User: The target is the ribosomal subunit interface protein from Candidatus Staskawiczbacteria.

Target sequence: MNIIIKTKNLELTASLQEFIEEKIGGLKKFTKILQKDSSEGFFVEIGRETNHHRKGDIFRAEARVHLPQKTLVAVSEKDDLKRAIVEVKDELQQEIKKYKLKKTELLIRKQRKIDTL

Starting binder: GPPGERPMKARESEKIDKDGRPYVTLLIANPDESHYIRADNPEDLLRLLKQQLPAASEADLRRLVEKSNGRTIRVAVWQNEKGDGLFRILDQ

This is the structural model for those sequences.
Amino acid sequence: MNIIIKTKNLELTASLQEFIEEKIGGLKKFTKILQKDSSEGFFVEIGRETNHHRKGDIFRAEARVHLPQKTLVAVSEKDDLKRAIVEVKDELQQEIKKYKLKKTELLIRKQRKIDTL
Amino acid sequence: GPPGERPMKARESEKIDKDGRPYVTLLIANPDESHYIRADNPEDLLRLLKQQLPAASEADLRRLVEKSNGRTIRVAVWQNEKGDGLFRILDQ
Repeated sequence: MNIIIKTKNLELTASLQEFIEEKIGGLKKFTKILQKDSSEGFFVEIGRETNHHRKGDIFRAEARVHLPQKTLVAVSEKDDLKRAIVEVKDELQQEIKKYKLKKTELLIRKQRKIDTL
Repeated sequence: GPPGERPMKARESEKIDKDGRPYVTLLIANPDESHYIRADNPEDLLRLLKQQLPAASEADLRRLVEKSNGRTIRVAVWQNEKGDGLFRILDQ
């Protein structure tokens, strides 16, 4: 799986890298059928946010996947980095599911139109 | 030295090389930022590196891909005053 991980204001440890690859890599099975291009892969950005009015750190996670004709994006902010990453994974998975269903529905409509000709 | 050229320590990440897939860890001039790039094959790694380091020569990037061969390599990344992205492979 092709993956790019970028960090801001936090250290990318091997443990964190492995966690991200495990969670985001788990989405590959949902995108494999949709991808014929070698350019497909996941982009992940994680960062510690500055918070002028709150105690403690806020962590932002963003994940993106470039699919045919569409880029899917999920973003989360939590007071726990791993929770933000898990939420982003879950949201991106739901967006992938919606993309697949919409594509399937379009193909069914196209086939019905051809059949009535 | 040239302007915008500051000493940077490459941050070493512990590597798990189970699958032998090429990867590289890039450090930016600001040590609070990192780029980690992993690809399924050398051709994809080269393509991703070109996207992340557009000013780097293809010969240098191909050398980086060869050195990464499923191993951790250390690369310093910075920008010159004109905004060009530069890199240097660090001694191990």

Model: All structures and binding effects here are predicted by computation, not measured.

User: Does the binder mutation I16Y weaken its hold on the target?

Model: No, the predicted hold is about the same. Position 16 lies on the binder's first strand, where neither isoleucine nor tyrosine makes lasting contact with the target. Binder R21 gains a hydrogen bond to the backbone of target M1, with no evident benefit. The starting design remains the parent.

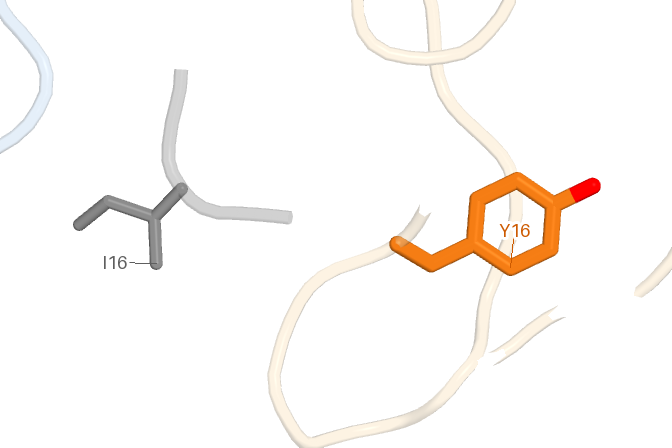
I16Y is shown with the old binder laid onto the new pose, the old side chain gray and the new one orange, and no target residue (blue in close-ups) near enough to draw. In every panel, a dashed line is a polar contact in that particular model; the text follows the consensus of the predictions, so the two can differ.

User: Does the A39K variant lose affinity?

Model: Yes, predicted affinity falls sharply. A39, on the binder's third strand, only grazes target N2. A long, charged lysine may not fit there, but the variant cannot be placed reliably on the target, so that is an inference.

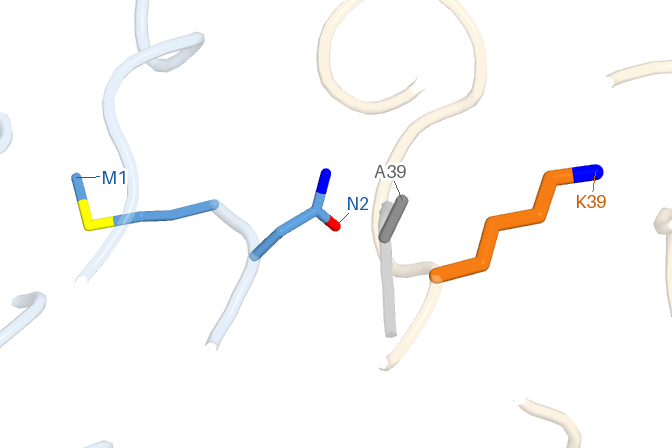
A39K is shown with target M1 and N2.

User: I'm worried E33K/Q52R might wreck binding. Should I be?

Model: Yes, binding is predicted to worsen greatly. In the parent, E33 on the third strand brushes target T7 and K8, while Q52 on the first helix rests against target I4. Added positive charge might be repelled by target K6 and K8, but the modelled complex is uncertain, and neither mutation can be singled out.

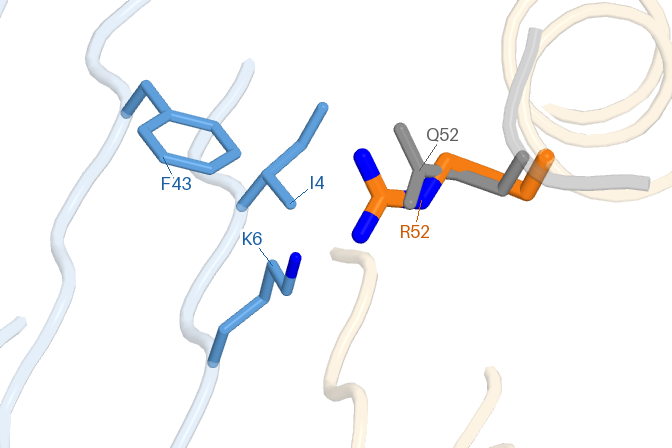
Q52R is shown with target I4, K6 and F43.

User: Does S34G loosen the binder's grip?

Model: No, the modelled grip becomes firmer, and this variant becomes the parent. Glycine preserves the backbone hydrogen bonds from this third-strand position to target T7. Binder D32 gains a backbone bond to target L10, although binder Y36 stops touching target L12. Removing the serine side chain may let the neighboring loop settle against the target.

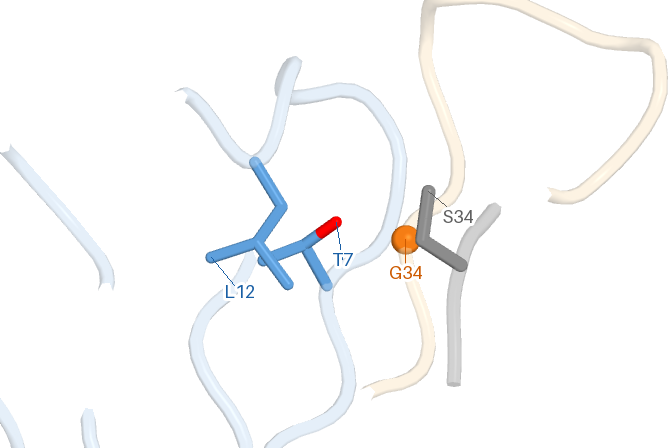
S34G is shown with target T7 and L12.

User: Does D32N cost affinity?

Model: Yes, it is predicted to. This binder loop residue keeps its backbone bonds to target N9 and L10 and adds packing against N9, while binder R47 loses its bond to the backbone of target S39. Aspartate's negative charge may be useful here, though the local contacts don't explain the drop.

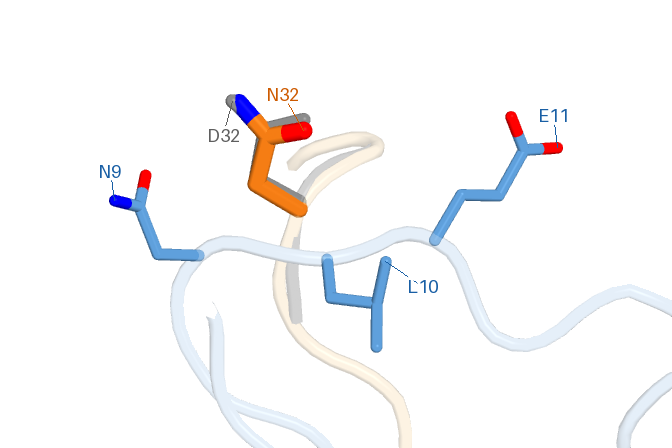
D32N is shown with target N9, L10 and E11.

User: Should I worry that D40H harms binding?

Model: Yes, binding is expected to worsen. D40, in a binder loop, hydrogen-bonds with target M1 and N2 and sits against M1. Histidine keeps the bonds but loses the packing. A small, negative side chain may better suit the target's positively charged amino terminus.

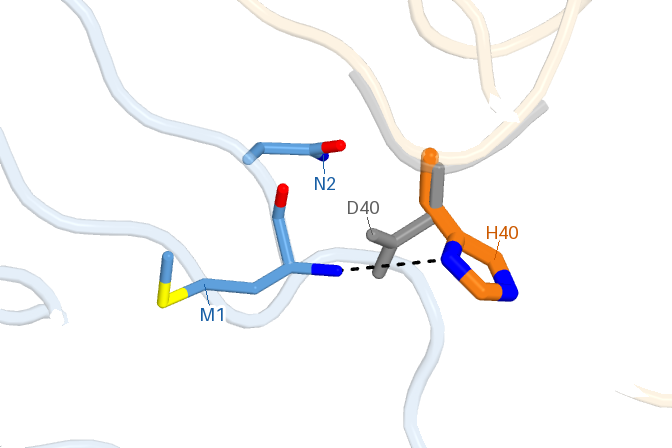
D40H is shown with target M1 and N2.

User: Does D32N/Q52E reduce how well the binder holds on?

Model: Yes, the computed hold is reduced. Binder N32 again adds contact with target N9, and binder position 52 trades packing against target I4 for a salt bridge with target K6. D32N is already unfavorable alone, and the new charge pair does not rescue it.

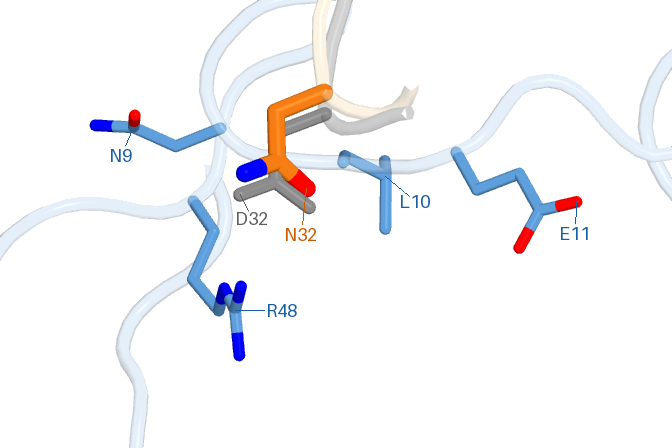
D32N is shown with target N9, L10, E11 and R48.

User: Does the A39D variant lose affinity for the target?

Model: Yes, the predicted loss is large. The parent's alanine lies lightly against target N2, and aspartate leaves no dependable bound arrangement. Since both charges fare badly here, the position probably needs a small, uncharged side chain.

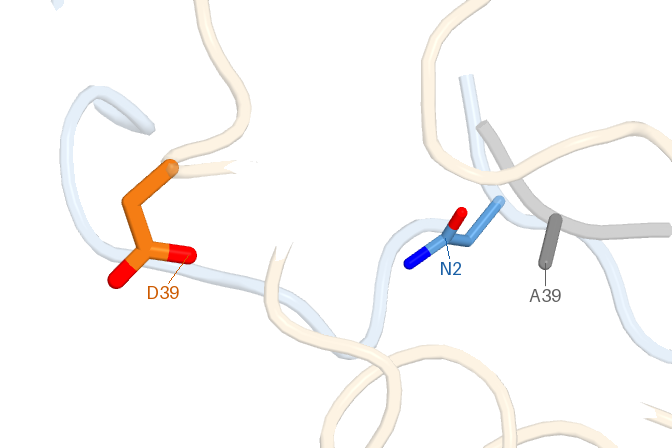
A39D is shown with target N2, the variant laid onto the parent's pose.

User: Is G34S/Q51E a cause for concern?

Model: Yes, binding is predicted to weaken. With serine restored, the backbone bond between binder D32 and target L10 disappears, although binder Y36 gains a hydrogen bond to target Q17. On the binder's first helix, Q51 scarcely reaches target I4 and E40, and glutamate puts a like charge beside E40. Both mutations could contribute.

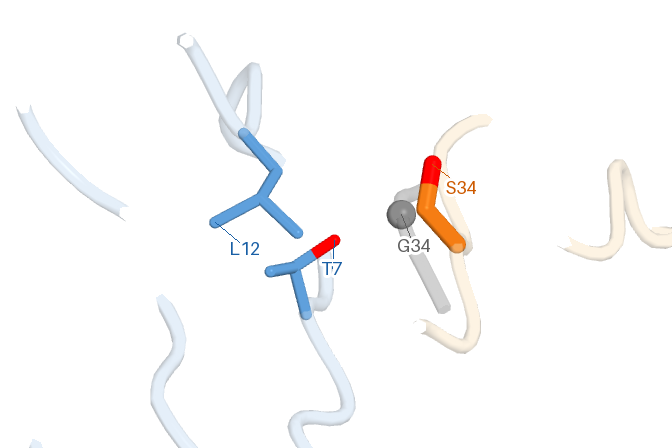
G34S is shown with target T7 and L12.

User: Does P31V/A39D weaken the hold?

Model: Yes, the predicted hold is far weaker. In the parent, loop residue P31 skims target L10 and E11, and A39 skims target N2. The variant has no trustworthy placement. A39D does similar damage alone, so this says little about valine.

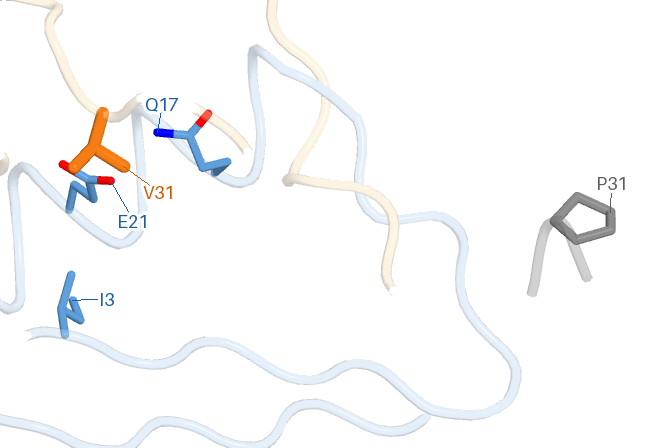
P31V is shown with target I3, Q17 and E21, the variant laid onto the parent's pose.

User: Is affinity lost with L48Q?

Model: Yes, computed affinity drops steeply. L48, on the binder's first helix, presses against target N2, and with glutamine the binding geometry is unresolved. A polar amide may be a poor substitute for a hydrophobic side chain where the helix meets the target.

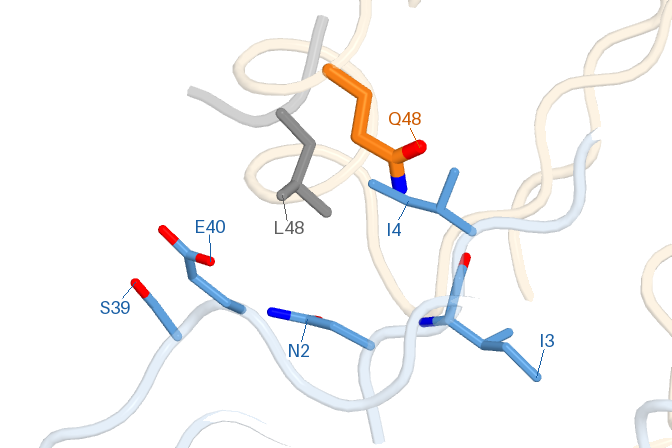
L48Q is shown with target N2, I3, I4, S39 and E40, the variant laid onto the parent's pose.

User: I'm worried about E33V/R47M. Should I be?

Model: Yes, binding is predicted to be much worse. Binder E33 has only glancing contact with target T7 and L10, but R47 on the first helix lies against target S39 and hydrogen-bonds to its backbone and side chain. Methionine cannot donate those bonds. That is a plausible cause, but the variant's structure is uncertain and E33V may also matter.

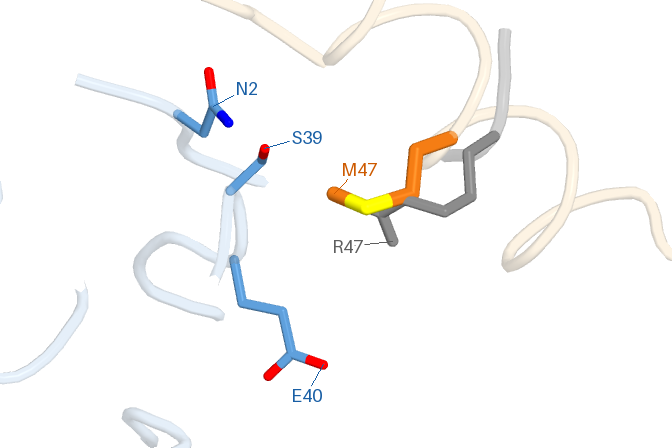
R47M is shown with target N2, S39 and E40.

User: Does R47N/L48I loosen the hold on the target?

Model: Yes, the modelled hold is looser. The shorter asparagine loses arginine's contacts with target S39. Binder I48 keeps contact with target N2 and adds target I4, while binder Q52 loses its contact with I4. This pair alone cannot show which mutation is responsible.

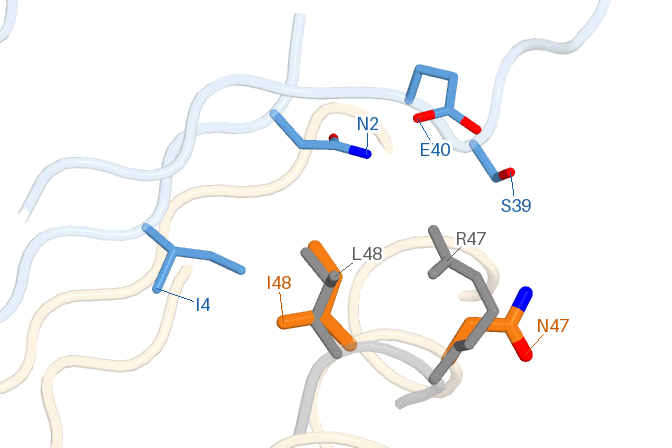
R47N/L48I is shown with target N2, I4, S39 and E40.

User: Does the G34D variant lose affinity?

Model: Yes, predicted affinity declines. Aspartate keeps the bonds to target T7, touches target L12 and hydrogen-bonds to its backbone. Binder Y36 also regains contact with L12. However, binder D32 loses its backbone bond to target L10, as with serine, suggesting that a polar side chain here shifts the loop.

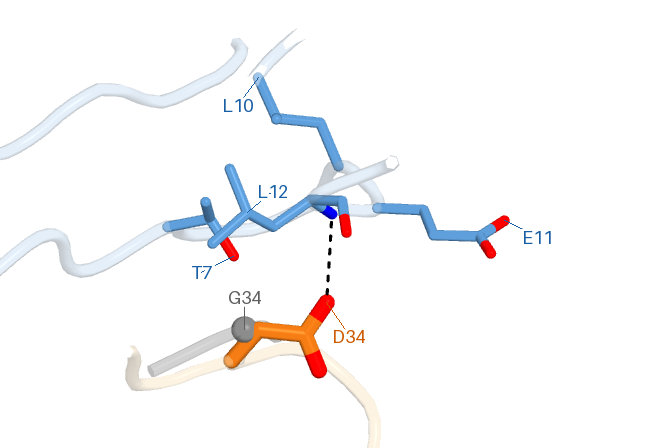
G34D is shown with target T7, L10, E11 and L12.

User: Should I worry about L48I by itself?

Model: Yes, binding is expected to suffer. Isoleucine touches target N2 and I4, where the parent's leucine touches only N2, so the contacts don't explain the loss. Branching close to the backbone may suit the helix less well. L48I could therefore account for at least part of the R47N/L48I result.

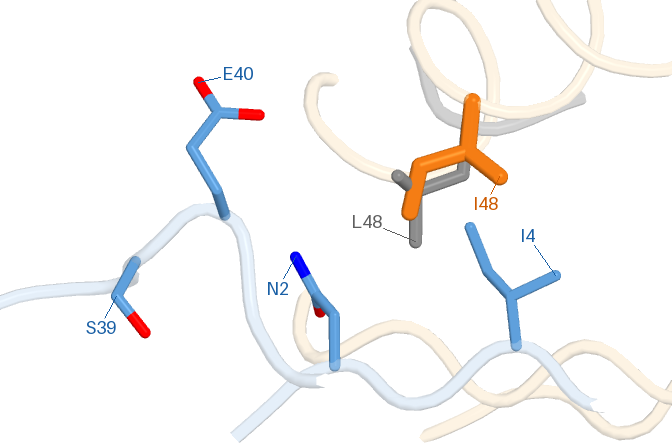
L48I is shown with target N2, I4, S39 and E40.

User: Does E12Y/G34A reduce the binder's hold?

Model: No, the predicted hold becomes much firmer, and both mutations are kept. Binder A34 retains the bonds to target T7 and nestles against target L12, while the bond from binder D32 to target L10 survives. Binder Y36 regains contact with target L12 and a hydrogen bond to target Q17, and binder L48 reaches target E40. Binder H35, I37 and R38 lose packing against target K6, I4 and I3, respectively.

Position 12, on the binder's first strand, makes no persistent target contact before or after. Alanine is thus the likelier contributor, perhaps filling a small space without disturbing the loop, but no variant separates the two mutations.

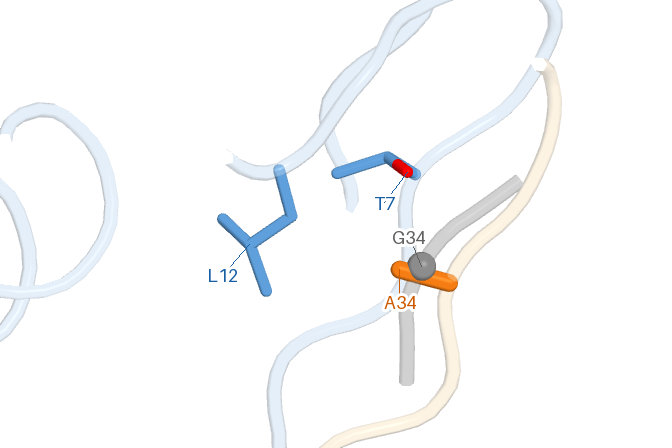
G34A is shown with target T7 and L12.

User: Which design is best overall?

Model: It carries E12Y/S34A relative to the start and is predicted to bind far better, with a confidently modelled interface.

Final binder: GPPGERPMKARYSEKIDKDGRPYVTLLIANPDEAHYIRADNPEDLLRLLKQQLPAASEADLRRLVEKSNGRTIRVAVWQNEKGDGLFRILDQ

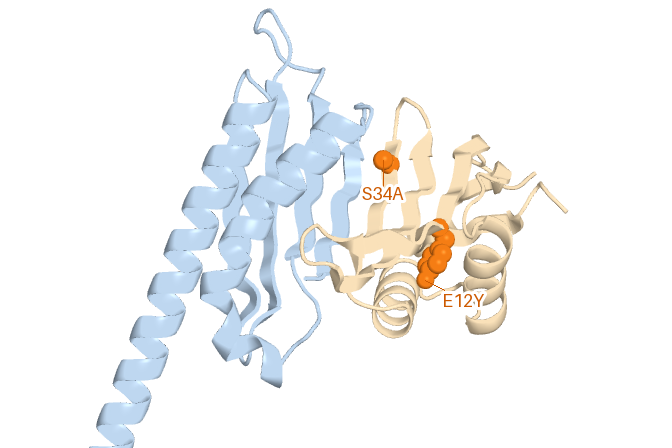
The final complex shows the target in pale blue and the binder in pale orange, with the E12Y/S34A side chains as orange spheres.

User: What does this target want from a binder?

Model: The predictions favor a strand that pairs with the target's first strand. Binder A34, Y36 and R38 form backbone bonds with target T7, I5 and I3, and binder P31 and D32 extend the pairing along target N9 to E11. Position 34 does best with glycine or alanine, while serine and aspartate appear to disturb that extension.

Side chains reinforce the pairing. Binder Y36 offers an aromatic ring to target I5 and L12 and hydrogen bonds to target Q17 and E21, and positively charged binder R38 forms a salt bridge with E21, though neither position is varied. From the helix, binder D44 bonds to target N2, the long R47 reaches target S39, L48 covers target N2, I4 and E40, and Q52 meets target I4 and K6.

The predictions also favor keeping aspartate at binder positions 32 and 40 and leucine at 48. They argue against either charge at 39 and, less directly, against replacing R47 or putting like charges near target K6, K8 and E40. An added contact or salt bridge does not by itself mean stronger predicted binding.